A nanobody directed at this site on the NYN domain-containing protein from Trebonia faces a mixed surface: nonpolar helical side chains lie beside a strand with available backbone hydrogen-bonding groups and several charged residues. Every gain, loss or lack of change described here is a computational estimate, as is every structure; none is measured.

Target sequence: MSVPSEVSKVRRLHKPSYRWRFPDRALHLVDIENLAGSARPSLAVVSEVQGRYMARLAFGADDQVVMAASHRGLLDAACGWPHARYRVRSGRDGADLELIDVLEHENVAARFRHVVIGSGDGIFGGAAAMLADRGVYVTVVSLRRSLSPGLARVASDVVYLDAPLATAA

Starting nanobody: QVQLQESGGGLVQAGGSLRLSCAASGFTSSNALTGWYRQAPGKEREFVAWIDSDGTTDYADSVKGRFTISRDNAKNTVYLQMNSLKPEDTAVYYCARLELTPTESSLYWGQGTQVTVSS

The two are predicted to dock like this:
Amino acid sequence: MSVPSEVSKVRRLHKPSYRWRFPDRALHLVDIENLAGSARPSLAVVSEVQGRYMARLAFGADDQVVMAASHRGLLDAACGWPHARYRVRSGRDGADLELIDVLEHENVAARFRHVVIGSGDGIFGGAAAMLADRGVYVTVVSLRRSLSPGLARVASDVVYLDAPLATAA
Amino acid sequence: QVQLQESGGGLVQAGGSLRLSCAASGFTSSNALTGWYRQAPGKEREFVAWIDSDGTTDYADSVKGRFTISRDNAKNTVYLQMNSLKPEDTAVYYCARLELTPTESSLYWGQGTQVTVSS
Repeated sequence: MSVPSEVSKVRRLHKPSYRWRFPDRALHLVDIENLAGSARPSLAVVSEVQGRYMARLAFGADDQVVMAASHRGLLDAACGWPHARYRVRSGRDGADLELIDVLEHENVAARFRHVVIGSGDGIFGGAAAMLADRGVYVTVVSLRRSLSPGLARVASDVVYLDAPLATAA
Repeated sequence: QVQLQESGGGLVQAGGSLRLSCAASGFTSSNALTGWYRQAPGKEREFVAWIDSDGTTDYADSVKGRFTISRDNAKNTVYLQMNSLKPEDTAVYYCARLELTPTESSLYWGQGTQVTVSS
């Protein structure tokens, strides 16, 4: 069943303060290092990324955030973006692999109708496609330079953190 | 309930030393990542040091070689030994503790303790 596109599909140029919202909670899977474009973002940088994220997404009160970071970046991530569930894994693609583990082992498609992937990394392409095949609406949040074309093709929606915010009318 | 209490701040001359303590109460787990942050007037809060449950540590570049973070699990306390203090170390120092379980994460802040380094 398709969702009416009139308001919610204006390419996210309007601030999502209008009253239409997803009726179901979303799960946000956030690779903070990918979204920051930095291997170890400082507390201040993490806080700024959260601000940009929240300004561009309709974040519901029952939404859940799982955030992954390397061991060396974990405390700054938690301090700059509080109220998430934190996963830790260092090494190549470590944070992404932790988030994929959540998708594969926590029955996400049965528990959420909306999943937000806070990473542009192509490693998520297969998981995003599987979620979409099971009727899950998949939003990808990324910096423009970080977004894999393969992930973009399977996403239901893409939100760029480095895009200008829409001016209020 | 759950509490973090910083202590050990005060006024000290440049070149001096202080030892800060972060005492944790109401926690039943030692599986935590604990760190120190500091905030000078008009500036953003910044990372100083952390220690994890297996004893691994890390430090901000500005304090490496001068500050040492440690813990005493029996007392549920994390310490920051600050040597060779400089006027630019003047700030309110905050303890932060992140507790991790497979299903939940909880972050706690202390109230802060003032450190003032005079020249």

Residues are numbered sequentially along each chain, not by an antibody scheme. Initially, binder L33, L98 and L100 gather around target L74, while binder Y37, L107 and W109 meet target C79. Binder S105 hydrogen-bonds to the backbone of target Y86, and binder W50 and D58 engage target R72. Each mutant is built on and compared with the current lead, at first this starting design.

The first mutant, G35->F in CDR1 with W50->Q in CDR2, greatly underperforms in silico. Binder G35 only grazes target L75, whereas phenylalanine rests against L74 and L75; position 50 trades target R72 for H71. The nanobody shifts, and its L33 and Y37 lose packing contacts. The added ring may displace its neighbours, although the effect of removing tryptophan cannot be separated.

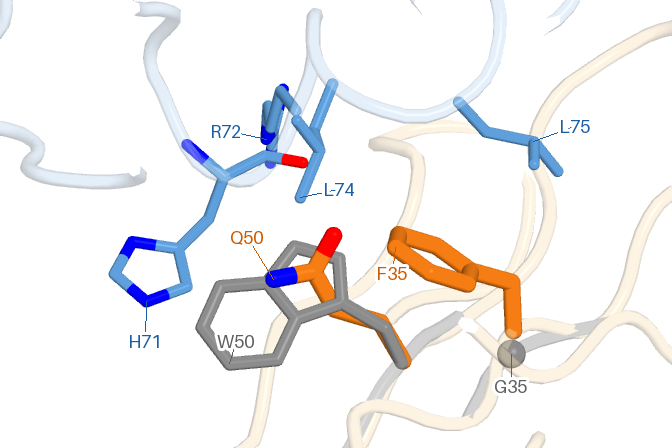
G35->F and W50->Q near target H71, R72, L74 and L75, with old side chains gray (overlaid on the new pose), new ones orange and target residues blue. The close-ups each come from a single predicted structure, whose polar contacts are dashed; the discussion ignores those that don't recur across predictions.

Combining L33->R in CDR1 with L98->W and S105->F in CDR3 is predicted to destabilize the complex severely. The original leucines cover target L74, with binder L98 also reaching target A78 and Y86. The mutant cannot be placed reliably, so a poor fit of charge and bulk on this patch is only an inference.

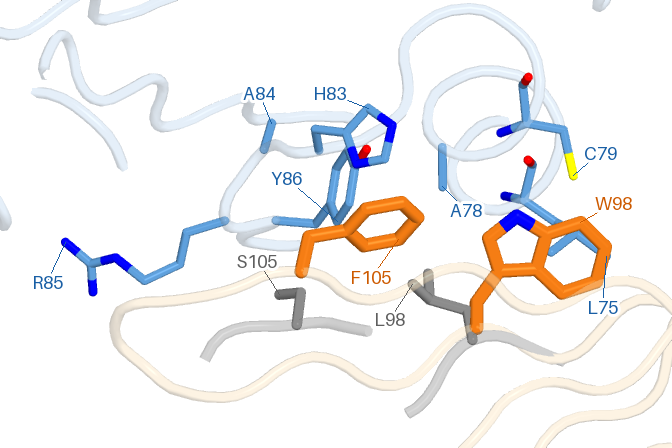
L98->W and S105->F, overlaid on the earlier pose, near target L75, A78, R85 and Y86.

With A96->L in CDR3, the modelled interaction gets weaker. Alanine just brushes target C79, while leucine reaches target L75. Elsewhere, binder W50 leaves target R72 and binder K64 comes near that arginine, so lost packing and charge repulsion may outweigh the new contact.

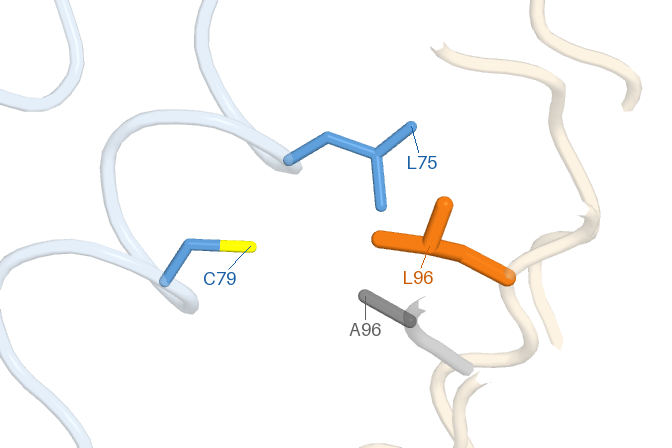
A96->L beside target L75 and C79.

D58->W in CDR2, paired with S105->M, is expected to hurt considerably. The mutations remove the carboxylate that pairs with target R40 and R72 and the small polar side chain beside target Y86. No dependable binding geometry emerges, and neither change can be blamed alone.

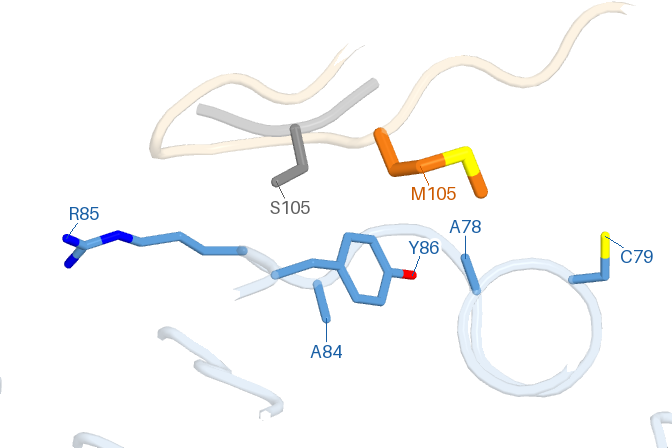
S105->M near target A78, C79, A84, R85 and Y86.

The single mutation L33->D makes the modelled interaction much weaker. Leucine lies against target L74, but the aspartate mutant has no well-defined placement. A carboxylate is costly to desolvate and probably makes a poor partner for that hydrocarbon side chain.

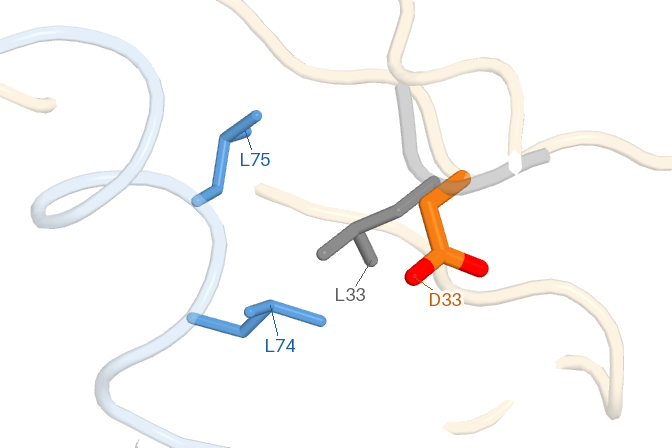
L33->D, overlaid on the earlier pose, beside target L74 and L75.

The CDR3 triple mutant L98->S, L100->K and L107->D underperforms by a wide margin in silico. Together these leucines cover target L74, A78, C79 and Y86. Polar and charged replacements presumably undo that hydrophobic cover, though the model is too uncertain to show their contacts.

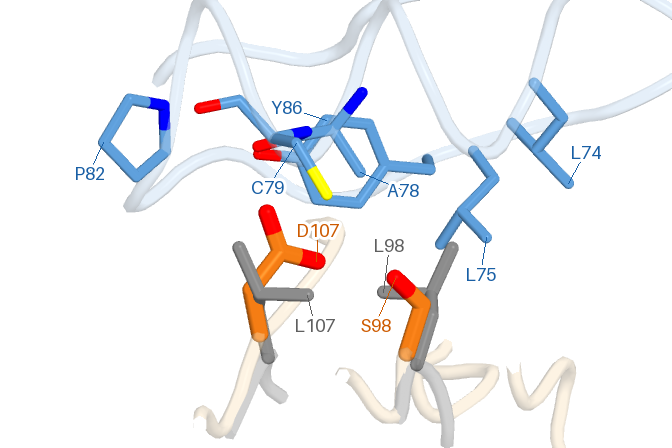
L98->S and L107->D, overlaid on the earlier pose, near target L74, A78, C79 and Y86.

T56->I in CDR2 and S106->N in CDR3 are together predicted to stabilize the complex substantially. Neither position holds a persistent contact with the target before or after, so direct contacts do not explain the gain. Both mutations are carried forward in the current lead.

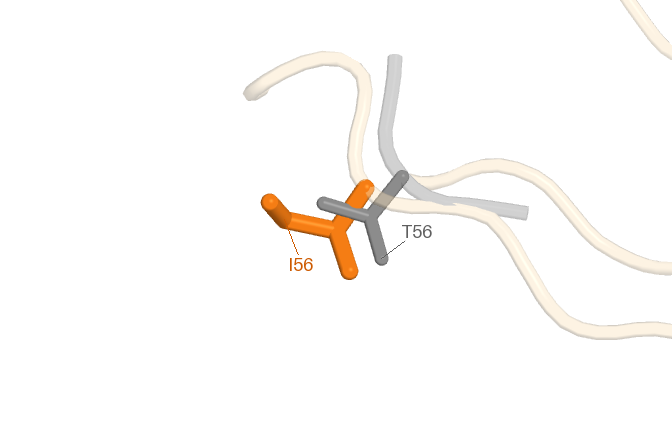
T56->I, with no target residue near enough to draw.

When D52->K in CDR2 accompanies S105->H, the modelled interaction gets far weaker. Lysine settles against target H71, which aspartate hardly reaches. Histidine keeps serine's contacts with target R85 and Y86, including the hydrogen bond, but the backbone of binder P102 loses its bond to R85. A disturbed CDR3 or the charge reversal could be responsible, despite a new bond from binder W50 to the target R72 backbone.

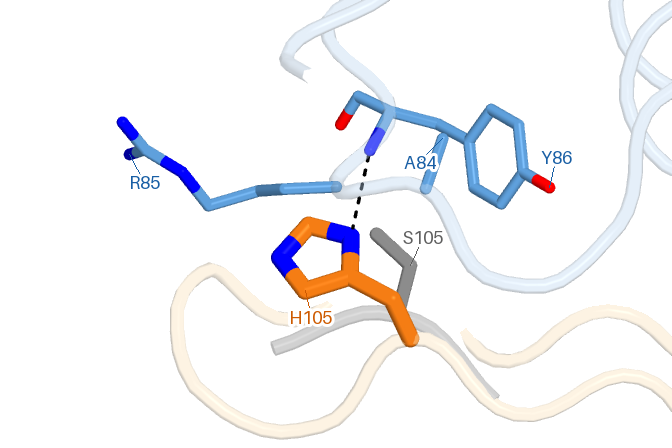
S105->H alongside target A84, R85 and Y86.

L107->Y alone is expected to hurt greatly. Leucine contacts target C79, whereas tyrosine leaves the binding mode unresolved. This position may lack room for a rigid ring with a polar tip.

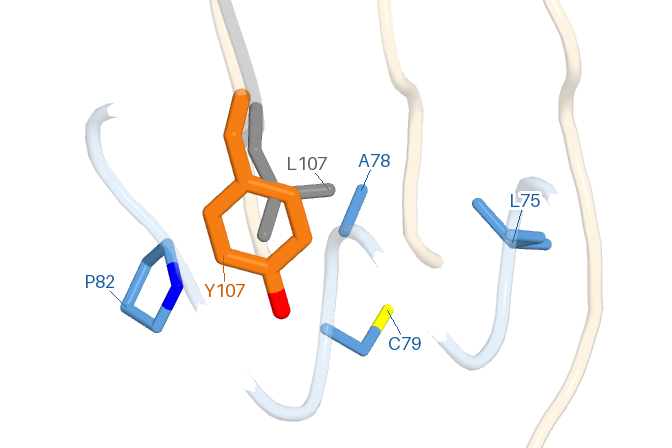
L107->Y, overlaid on the earlier pose, near target L75, A78, C79 and P82.

The D58->G mutant outperforms the current lead in silico and replaces it. Glycine gives up the salt bridges to target R40 and R72, and binder Y37 loses some of its contacts. In exchange, binder F47 meets target R72, while binder L33 and D52 meet target H71. This repacking may compensate, since exposed salt bridges often contribute little net stability.

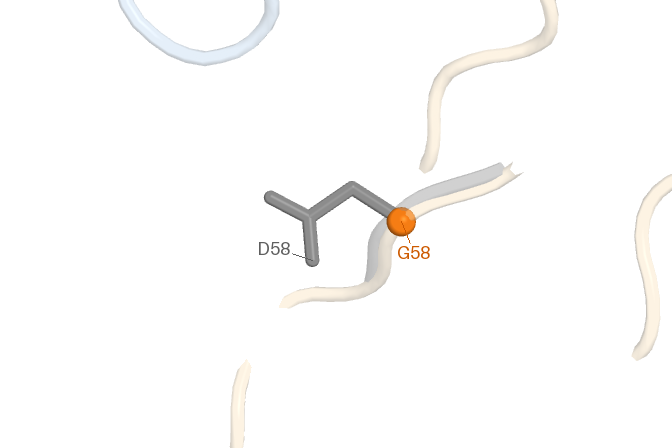
D58->G, with the old binder overlaid on the new pose and no target residue in drawing range.

Introducing L98->F with S105->L is predicted to destabilize the complex markedly. Position 98 retains target L74 and L75 but loses A78 and Y86. Position 105 exchanges a main-chain hydrogen bond with target A84 for nonpolar contact with L74 and Y86. The nanobody moves and its L33 leaves target L74 and L75, suggesting that the larger side chains crowd this patch.

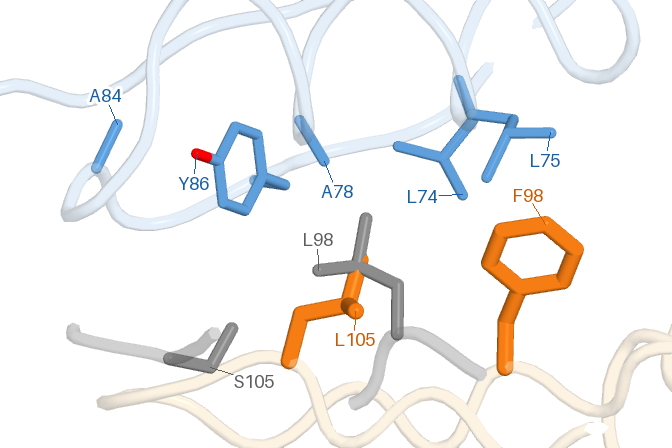
L98->F and S105->L among target L74, L75, A78, A84 and Y86.

A32->S and L33->Y in CDR1, together with the reversion G58->D, are expected to help. Position 32 makes no lasting contact in either form. Tyrosine rests on target L74 alone, where leucine also reaches H71 and L75. Aspartate restores both salt bridges, and binder Y37 regains target L43, C79 and the D76 backbone, while binder F47 and D52 disengage. No single mutation can be credited, and all three pass into the current lead.

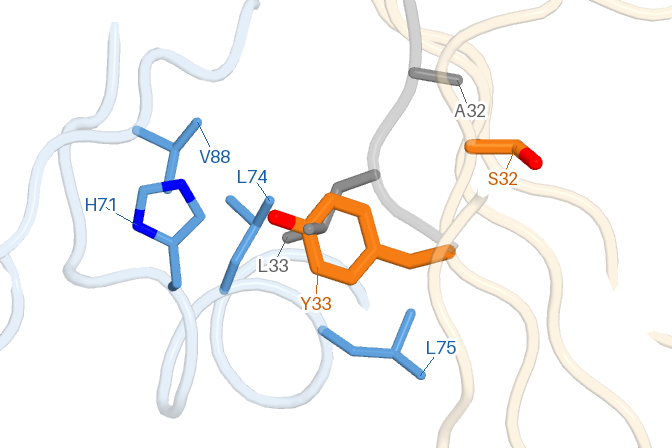
A32->S and L33->Y near target H71, L74, L75 and V88.

D58->E with T103->E in CDR3 leaves the modelled interaction essentially unchanged. The longer acid at 58 lies along target R72 and keeps that salt bridge, but loses the one to R40. Position 103 skims target R85 either way. One ion pair plus packing may be worth about as much as two pairs; neither mutation is retained.

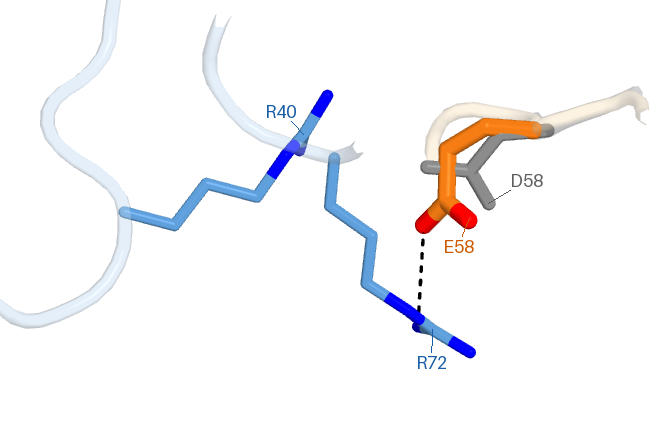
D58->E beside target R40 and R72.

D52->N performs about as well as the current lead in silico and is not adopted. Neither the acid nor the amide consistently touches the target here, which probably explains why the charge is dispensable.

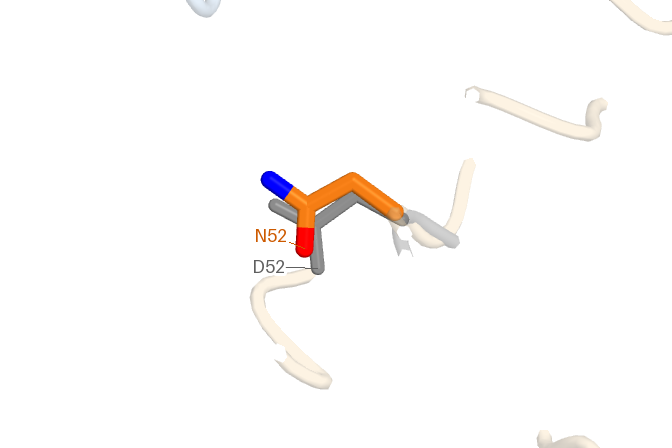
D52->N, with no target residue close enough to show.

For Y33->D with S105->M, the prediction is a strongly destabilized complex. The original residues engage target L74 and the R85–Y86 strand, respectively, and the mutant finds no convincing orientation. The result echoes the earlier aspartate at 33, although methionine may also contribute.

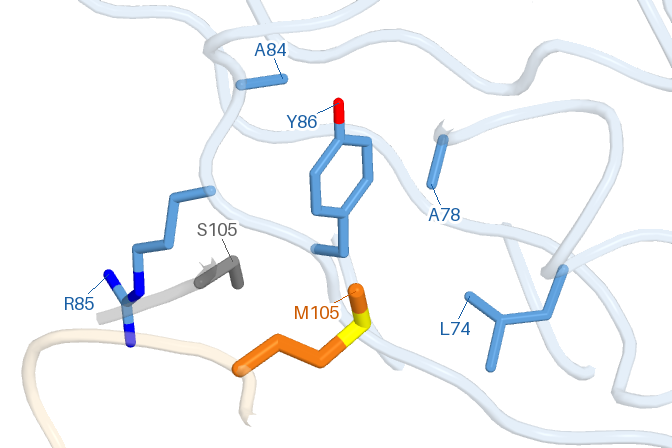
S105->M near target L74, A78, A84, R85 and Y86.

The combination of Y33->L, D58->T and L98->I weakens the modelled interaction sharply. Leucine at 33 now scarcely reaches target L74, threonine cannot form the salt bridges, and isoleucine swaps target A78 for L75. Binder S105 and W109 also lose target R85 and L43, respectively. Since earlier leads tolerate L33 and an uncharged position 58, the β-branched replacements or the combination itself may be at fault.

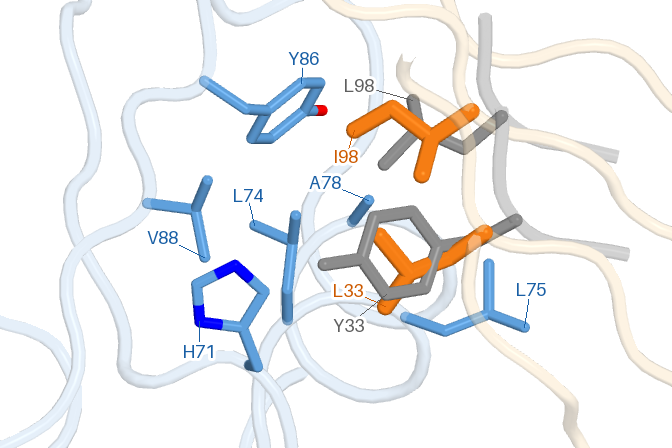
Y33->L and L98->I near target H71, L74, L75, A78 and Y86.

The best design of the series carries A32->S, L33->Y, T56->I and S106->N. It far outperforms the start in silico, and its interface is modelled with confidence.

Final nanobody: QVQLQESGGGLVQAGGSLRLSCAASGFTSSNSYTGWYRQAPGKEREFVAWIDSDGITDYADSVKGRFTISRDNAKNTVYLQMNSLKPEDTAVYYCARLELTPTESNLYWGQGTQVTVSS

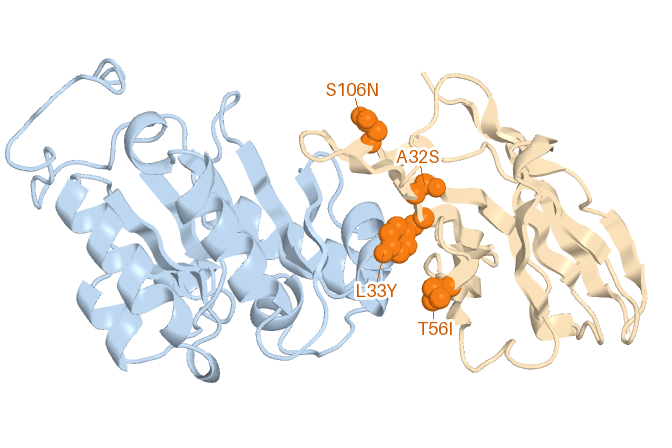
The whole final complex, with the target pale blue, the binder pale orange and side chains that differ from the start as orange spheres.

The predictions favor a binder that covers the target's nonpolar helical surface with closely fitted side chains. Binder position 33 suits tyrosine or leucine against target L74, and leucine is preferred at 98, facing target L74, A78 and Y86, and at 107, facing target C79. The framework aromatics Y37 and W109, never varied here, cover target L43 and C79, with Y37 also hydrogen-bonding to target D76. A small serine at binder 105 suits the strand at target Y86, although its replacements all come with other mutations. Binder W50 lies against target R72 and L75, and an acid at 58 can pair with the nearby arginines, though glycine is also viable. The I56 and N106 pair is favored despite making no steady contact. The predictions argue against aspartate at 33, leucine at 96, tyrosine at 107, and combinations that enlarge 98 and 105 or make the CDR3 leucines polar.